# Fitting an antibody to the charged face of a TonB C-terminal domain

Arginine is an awkward partner: its tip carries a charge that is costly to strip of water, while its stem and flat face can pack against nonpolar groups. This site, on a TonB C-terminal domain-containing protein from Arenimonas, presents several arginines among aspartates and proline-bearing loops, and an antibody has to accommodate them together. The structures and binding outcomes described here are all computer predictions, not measurements.

The target sequence: MIAALLLTLATTAAPTGAAPIALVPPPVEQRQYEAWRESVATEACTPGPVSTPAPTYPSAALRHGDAGRVVLGLFVNRCGDVRDAWVAESSGHADIDRAAVRGARKWKTLPPPDGEATAMLRVPITFQFDPGP

The starting antibody Fv: VH: EVQLQESGAELVRPGTSVKMSCKAAGYTFTKFDIGWVKQRPGHGLEWIGDIMPLDGLTNYNEKFKGKATLTADTSSSTAYMQLSSLTSEDSALYYCARENENNPDALEYWGQGTLVTVSA VL: DIVMTQSPASLSASVGETVTITCRASENIYDYLTWYQQKQGKSPQLLVYNANTLAEGVPSRFSGSGSGTQFSLKINSLQPEDFGSYYCQHADDHTMTFGTGTKLEIK

The two are predicted to dock like this:
């Protein structure tokens, strides 16, 4: 049995200057996250070629015949390094969703467009069986 | 060069807690999981759990839920494990290990181990 | 949960011999099988992943084979530094299981 991953990249750049947040101060975790995101915009990074290898197909998913499409959100720095990754739309299978995140956080994507310092990307990843020839 | 440096041996009493460290060097700490493995003398290797340092997400062996707590500090590139409510069954050598770049299910780089001895 | 059973539990061999260690999984794990070497007094070291892919720096006298539920680690032309324990391992998304271990002693 040969597991095949079909990677379809769909990128959506985050708007420059996020929409105003509510006037009530966010929880401490939210303020710390926003400060961290600002620090990513100015962090040192090394440019390099795009590298988005397919995530590993989980063995449990292969045994159970699980397949599906997961959409990841990615937060990338100006060099295309993935700095945060989350499940934006679940495949319905926790092991597939986790495998996608574990693979994608190691990626180097295209740099943000138009000289933006960071970007948020939506990336669909399809996990499917190739039953062979 | 990837290196994992673990904290020193611990001699502790039953019913107490111990916290050990695993300092990472030579790679981007937030890109790889850190796993923790227990080895008792004459027993094999037993997986405790792992942590994603970037967001602190953990995954535990059911046997160690409530016993082990995994954390990470990205500013110091250090992962931690705390063991609580120690008993003689917790006397063991504890390794931290980083996943392989090509296969996240394989542990490629290992620390030297932290020996914990629980003695009355 | 998947159980990983190794055989033999121990063996002795002379330098220059070829030895084979086996690992059995209780369920189909495809080629998702990893081998480790642990020399006495040292941390485990990765030897093989994906059943037959040698890790960086591992001598070519080591080879892994198998798929499904039956796997083997073969050591050609055994060297003095090869003694120690060998473990197979499998992991799912939230479970990692090591084999029972094989102790290799050099005569």

Numbering runs sequentially along each chain, rather than by an antibody scheme. Antibody residues are marked heavy or light; all others belong to the target. The starting design is the first lead.

## Step 1: heavy asparagine 102 to threonine, light aspartate 92 to tyrosine

Heavy Asn102, in CDR-H3, has no lasting contact, while light Asp92, in CDR-L3, hydrogen-bonds to the Ala60 backbone. The variant is predicted to engage the target far less strongly than the current lead and is dropped. No reliable pose emerges. A bulky ring may fit poorly where the small carboxylate sat, though either substitution could be responsible.

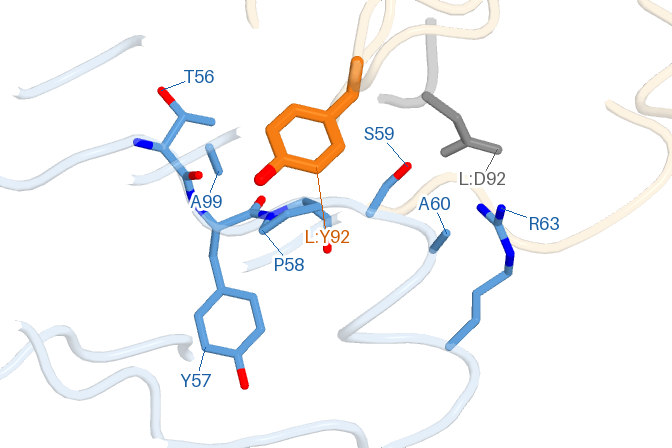
Light aspartate 92 to tyrosine, overlaid on the earlier pose near Ser59 and Ala60, with the old side chain gray, the new one orange and target residues blue. Dashes in these pictures mark polar contacts in a single prediction; the text counts only contacts that most of the models share.

## Step 2: heavy aspartate 33 to glutamate, light histidine 94 to serine

Heavy Asp33, in CDR-H1, forms salt bridges with Arg102 and Arg105; light His94 has no persistent partner. This variant is the stronger predicted binder and becomes the lead. Heavy Glu33 pairs with Arg98 and Arg102, also packing against the latter, and heavy Leu54 picks up Asp84. Light Ser94 stays clear of the target, so glutamate's extra reach along the basic helix is the likelier explanation.

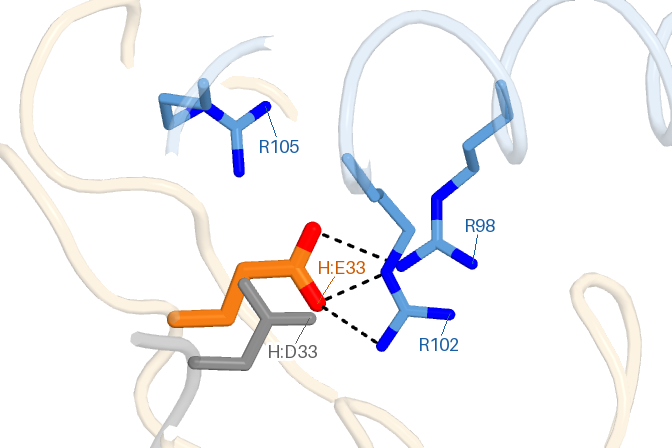
Heavy aspartate 33 to glutamate, with Arg98, Arg102 and Arg105.

## Step 3: heavy leucine 54 to phenylalanine, heavy asparagine 59 to threonine

In CDR-H2, heavy Leu54 rests against Trp36 and Asp84, and heavy Asn59 grazes Arg98. Predicted binding trails the current lead, which stays. Heavy Phe54 trades Trp36 for Arg105, while heavy Thr59 remains marginal. Losing the nonpolar contact with tryptophan may be the cost.

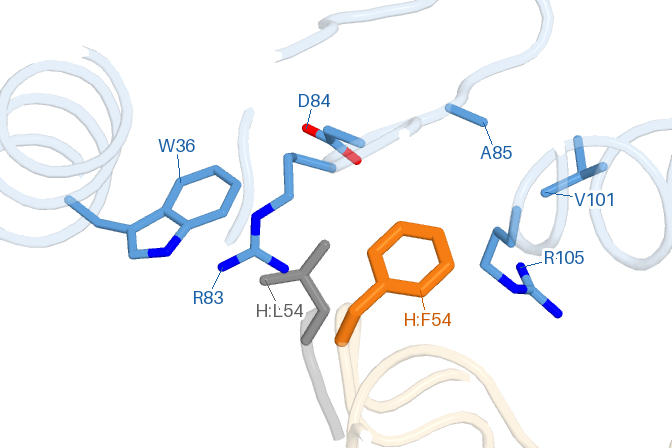
Heavy leucine 54 to phenylalanine, with Trp36, Asp84 and Arg105.

## Step 4: heavy threonine 28 to glutamate, light aspartate 93 to tyrosine

Heavy Thr28 just reaches Arg83. Light Asp93 packs against Asp95, pairs with Arg98 and Arg102, and hydrogen-bonds to Arg98 through its backbone. Computed affinity rises, and both substitutions are kept. Heavy Glu28 forms a salt bridge with Arg83, whereas light Tyr93 retains only the Asp95 contact, and light Asp92 now packs against Ala60. The new ion pair plausibly outweighs the losses.

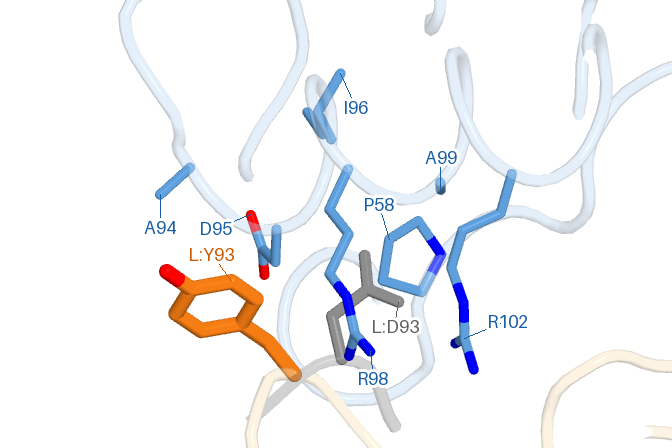
Light aspartate 93 to tyrosine, with Asp95, Arg98 and Arg102.

## Step 5: heavy asparagine 59 to tyrosine, light tyrosine 32 to arginine, light tyrosine 93 to aspartate

Heavy Asn59 skims Arg98, and light Tyr93 touches Asp95. Light Tyr32, in CDR-L1, lies along Thr56 through Ser59 and hydrogen-bonds to the Tyr57 backbone. The variant performs better than the current lead in the model and replaces it.

Heavy Tyr59 packs against Arg98, a pairing that suits an aromatic ring. Light Arg32 keeps Thr56 and the backbone bond. The restored light Asp93 regains its backbone bond to Arg98 and salt bridge to Arg102, and nestles against Pro58, Asp95, Arg98 and Ala99. Fuller coverage of this helix may offset contacts lost by heavy Phe32 and light Tyr30, but the credit cannot be divided.

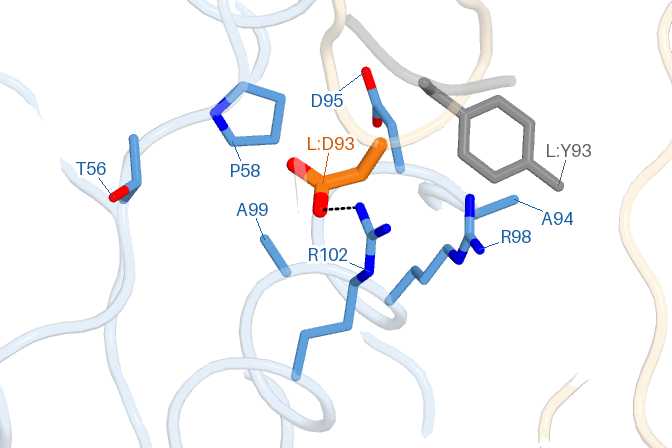
Light tyrosine 93 to aspartate, with Pro58, Asp95, Arg98 and Arg102.

## Step 6: heavy glycine 56 to tyrosine, light arginine 32 to methionine

Heavy Gly56 brushes Val28; light Arg32 holds Thr56 and the Tyr57 backbone. These substitutions greatly weaken predicted binding and are discarded. Heavy Tyr56 gains packing on Pro27 and Val28, and light Met32 shifts to Pro58 and Ser59. Methionine cannot supply the side-chain hydrogen bond, and replacing glycine may also strain CDR-H2.

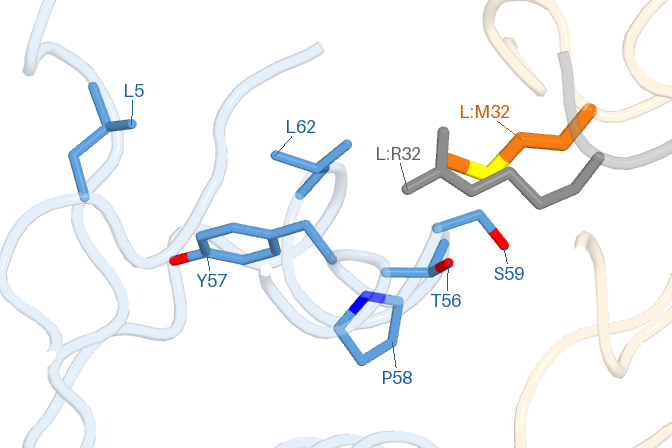
Light arginine 32 to methionine, beside Thr56, Tyr57, Pro58 and Ser59.

## Step 7: heavy aspartate 55 to tyrosine, heavy tyrosine 59 to asparagine

Heavy Asp55 touches Pro26 and sits near the like charge of Asp84; heavy Tyr59 leans on Arg98. The variant is expected to engage the target less strongly, so the lead stands. Heavy Tyr55 replaces the repulsion with a hydrogen bond to Asp84, but heavy Asn59 hardly reaches Arg98, and light Asp93 loses much of its packing. Loosening around Arg98 may outweigh the local gain.

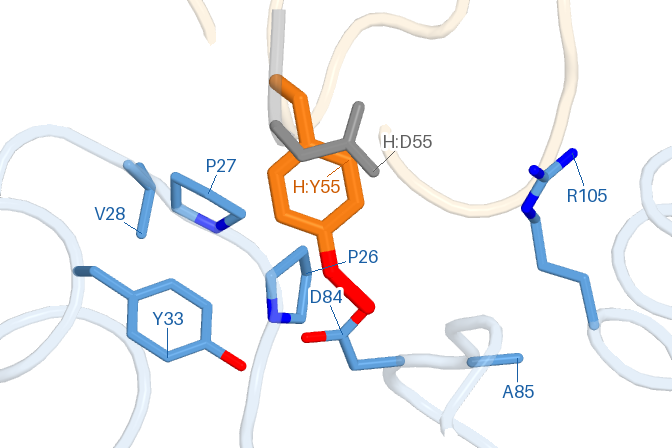
Heavy aspartate 55 to tyrosine, with Pro26 and Asp84.

## Step 8: heavy aspartate 55 to phenylalanine, light arginine 32 to glutamate

Heavy Asp55 lies against Pro26, and light Arg32 bonds to the Tyr57 backbone. This variant is much the weaker predicted binder and is set aside. Heavy Phe55 contacts Asp84 and Ala85, while light Glu32 turns to Ser59 and Arg63. Heavy Leu54 loses Tyr33 and light Tyr30 loses Leu62, suggesting that new salt bridges come at the price of a shifted fit.

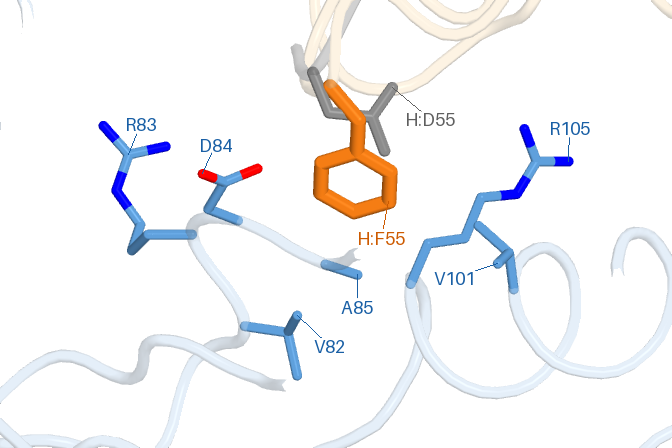
Heavy aspartate 55 to phenylalanine near Asp84 and Ala85, with the old binder overlaid on the new pose.

## Step 9: light aspartate 92 to tyrosine, light aspartate 93 to phenylalanine

Light Asp92 hydrogen-bonds to Ser59 and the Ala60 backbone, while light Asp93 spans Pro58 and the basic helix. Modelled binding falls far behind the current lead, which remains. The variant has no dependable pose. Tyrosine was tolerated at light 93 earlier, so suspicion falls more on light 92.

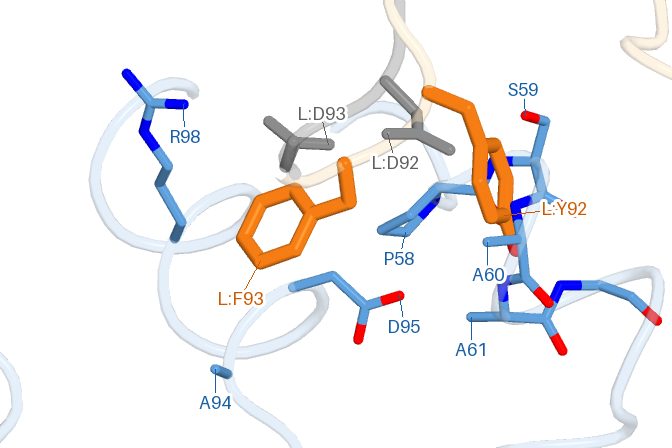
Light aspartate 92 to tyrosine and light aspartate 93 to phenylalanine, overlaid on the earlier pose near Ser59, Ala60 and Arg98.

## Step 10: light tyrosine 30 to lysine, light aspartate 92 to asparagine

Light Tyr30 covers Ser59 and Leu62, beside the hydrogen bonds of light Asp92. Computed affinity drops steeply, and neither substitution is kept. The model cannot place this variant with confidence. Asparagine preserves size but removes charge, which may matter here; equally, lysine sacrifices a ring and brings positive charge toward Arg63.

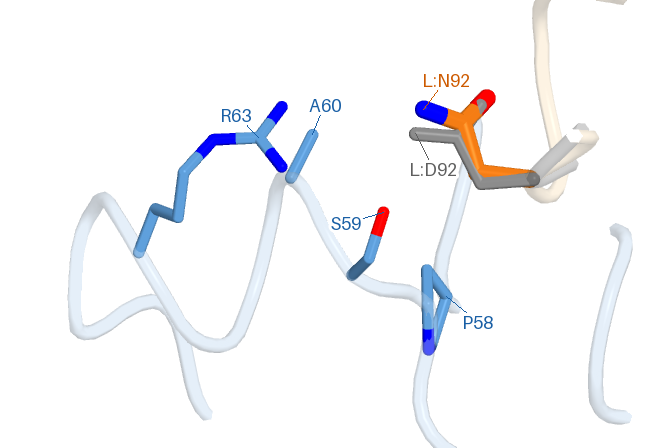
Light aspartate 92 to asparagine, overlaid on the earlier pose near Ser59, Ala60 and Arg63.

## Step 11: heavy methionine 52 to isoleucine, heavy tyrosine 59 to asparagine, light arginine 32 to aspartate

Heavy Met52 packs against Arg105, heavy Tyr59 against Arg98, and light Arg32 against Thr56. The variant performs far worse in the model, leaving the lead unchanged. With no trustworthy pose, the cause is uncertain, although shortening side chains across both chains could leave too little support.

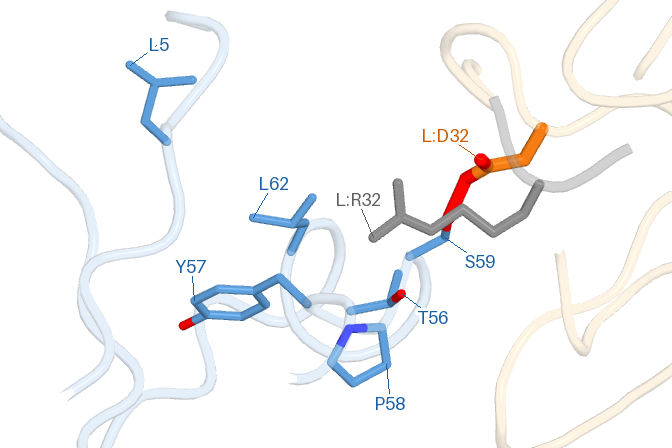
Light arginine 32 to aspartate, with Thr56, Tyr57 and Ser59.

## Step 12: heavy leucine 57 to threonine, light glutamate 27 to leucine

Heavy Leu57 has no regular contact; light Glu27 both packs and pairs with Arg63. The substitutions leave predicted binding about where it was, and the lead is retained. Heavy Thr57 stays uninvolved, light Leu27 keeps the packing, and heavy Asp105 loses its salt bridge to Arg102. The ion pair with Arg63 apparently contributes little, perhaps because water competes for it.

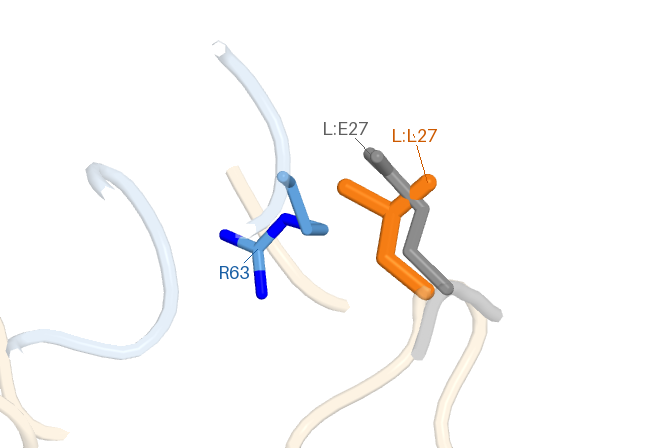
Light glutamate 27 to leucine, with Arg63.

## Step 13: light tyrosine 30 to asparagine, light arginine 32 to aspartate, light aspartate 93 to glutamate

Light Tyr30 and light Arg32 line the stretch from Thr56 to Leu62, and light Asp93 reaches Arg102. The variant is predicted to engage much less strongly and goes no further. Light Asn30 keeps only Leu62, light Asp32 scarcely meets Ser59, and light Glu93 loses the Arg102 salt bridge. Light Asp92 also gives up its hydrogen bonds, so the light chain's grip probably unravels collectively.

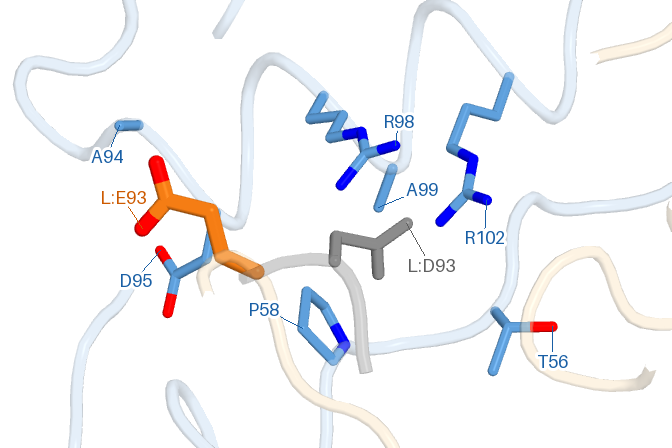
Light aspartate 93 to glutamate, with Ala94, Asp95, Arg98 and Arg102.

## Step 14: heavy threonine 30 to serine, heavy proline 104 to methionine, light isoleucine 29 to valine

Heavy Thr30 grazes Trp36, heavy Pro104 rests on Arg102, and light Ile29 skims Ser59 and Arg63. This is the weaker predicted binder, so the lead holds. Heavy Ser30 loses touch and light Val29 changes little, but heavy Met104 adds Lys106 and a backbone bond to Arg102. The contacts do not explain the decline; proline's rigidity may help shape CDR-H3.

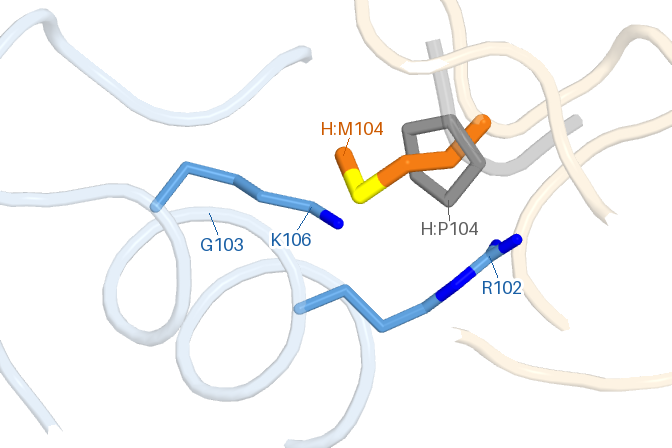
Heavy proline 104 to methionine, with Arg102 and Lys106.

## Step 15: heavy lysine 31 to glutamate, heavy aspartate 55 to tyrosine, heavy proline 104 to glutamine

Heavy Lys31 brushes Lys106, heavy Asp55 touches Pro26, and heavy Pro104 meets Arg102. Predicted binding lags far behind the current lead, and the variant is dropped. The new residues make hydrogen bonds to Lys106, Asp84 and Arg102, respectively. However, heavy Glu28 loses Arg83, heavy Leu54 loses Tyr33, and light Asp93 loses Pro58, so local gains may be disturbing the wider fit.

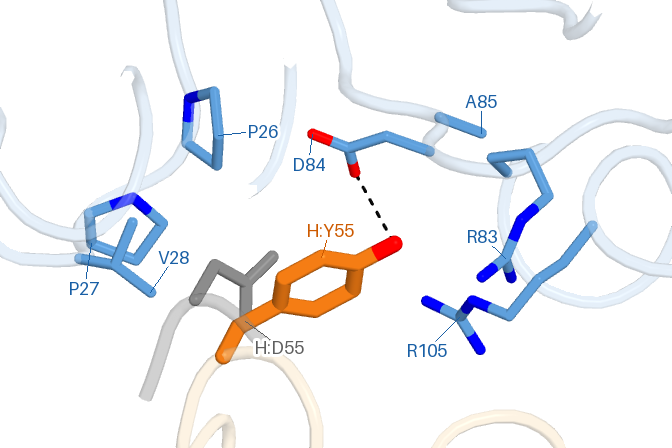
Heavy aspartate 55 to tyrosine, with Pro26, Arg83 and Asp84.

## Step 16: heavy tyrosine 59 to glutamine, light aspartate 92 to valine

Heavy Tyr59 supports Arg98, and light Asp92 bonds to Ser59 and Ala60. The substitutions sharply weaken modelled binding and are not kept. No credible pose results. Valine's side chain cannot hydrogen-bond and glutamine lacks a ring, so both may contribute.

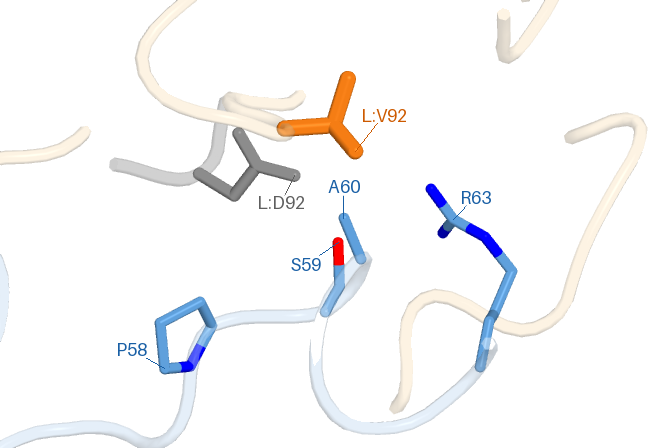
Light aspartate 92 to valine, overlaid on the earlier pose near Ser59 and Ala60.

## The resulting design

The best design is the lead from step 5, carrying heavy Glu28, heavy Glu33, heavy Tyr59, light Arg32 and light Ser94. It is predicted to bind far better than the start, with a confidently modelled interface.

Its sequence: VH: EVQLQESGAELVRPGTSVKMSCKAAGYEFTKFEIGWVKQRPGHGLEWIGDIMPLDGLTYYNEKFKGKATLTADTSSSTAYMQLSSLTSEDSALYYCARENENNPDALEYWGQGTLVTVSA VL: DIVMTQSPASLSASVGETVTITCRASENIYDRLTWYQQKQGKSPQLLVYNANTLAEGVPSRFSGSGSGTQFSLKINSLQPEDFGSYYCQHADDSTMTFGTGTKLEIK

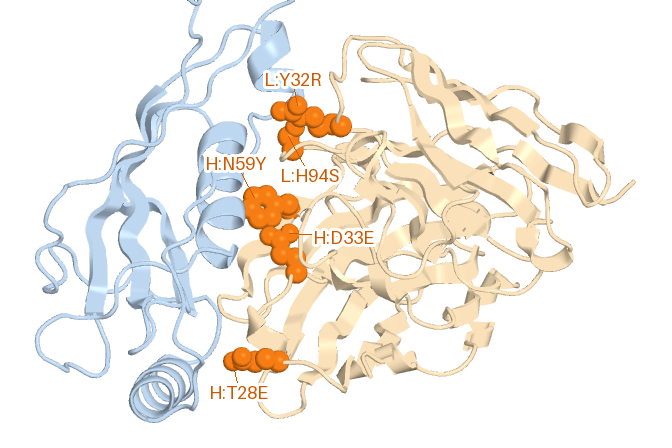
The final complex, with the target pale blue, the binder pale orange and side chains that differ from the start as orange spheres.

## What this target wants

Because substitutions always come in groups, preferences at single positions are inferences. The predictions favor carboxylates placed to meet the arginines: heavy Glu33 reaching Arg98, Arg102 and Arg105, supported by heavy Asp50, heavy Asp105 and light Asp93, with heavy Glu28 at Arg83. They also favor packing around those charges, from heavy Tyr59 on Arg98, heavy Met52 on Arg105, heavy Pro104 on Arg102, and heavy Leu54 against Tyr33 and Trp36.

Along Thr56 to Leu62, they favor a ring at light 30, a long hydrogen-bond donor such as arginine or tyrosine at light 32, and aspartate at light 92; every variant lacking that aspartate loses a reliable pose. Light 27 and heavy 57 appear more forgiving.

The predictions argue against acids at light 32, aromatic replacements at heavy 54 to 56, and giving up heavy Tyr59 or heavy Pro104. Even on this basic surface, an added salt bridge or hydrogen bond seems worthwhile only when the surrounding fit survives.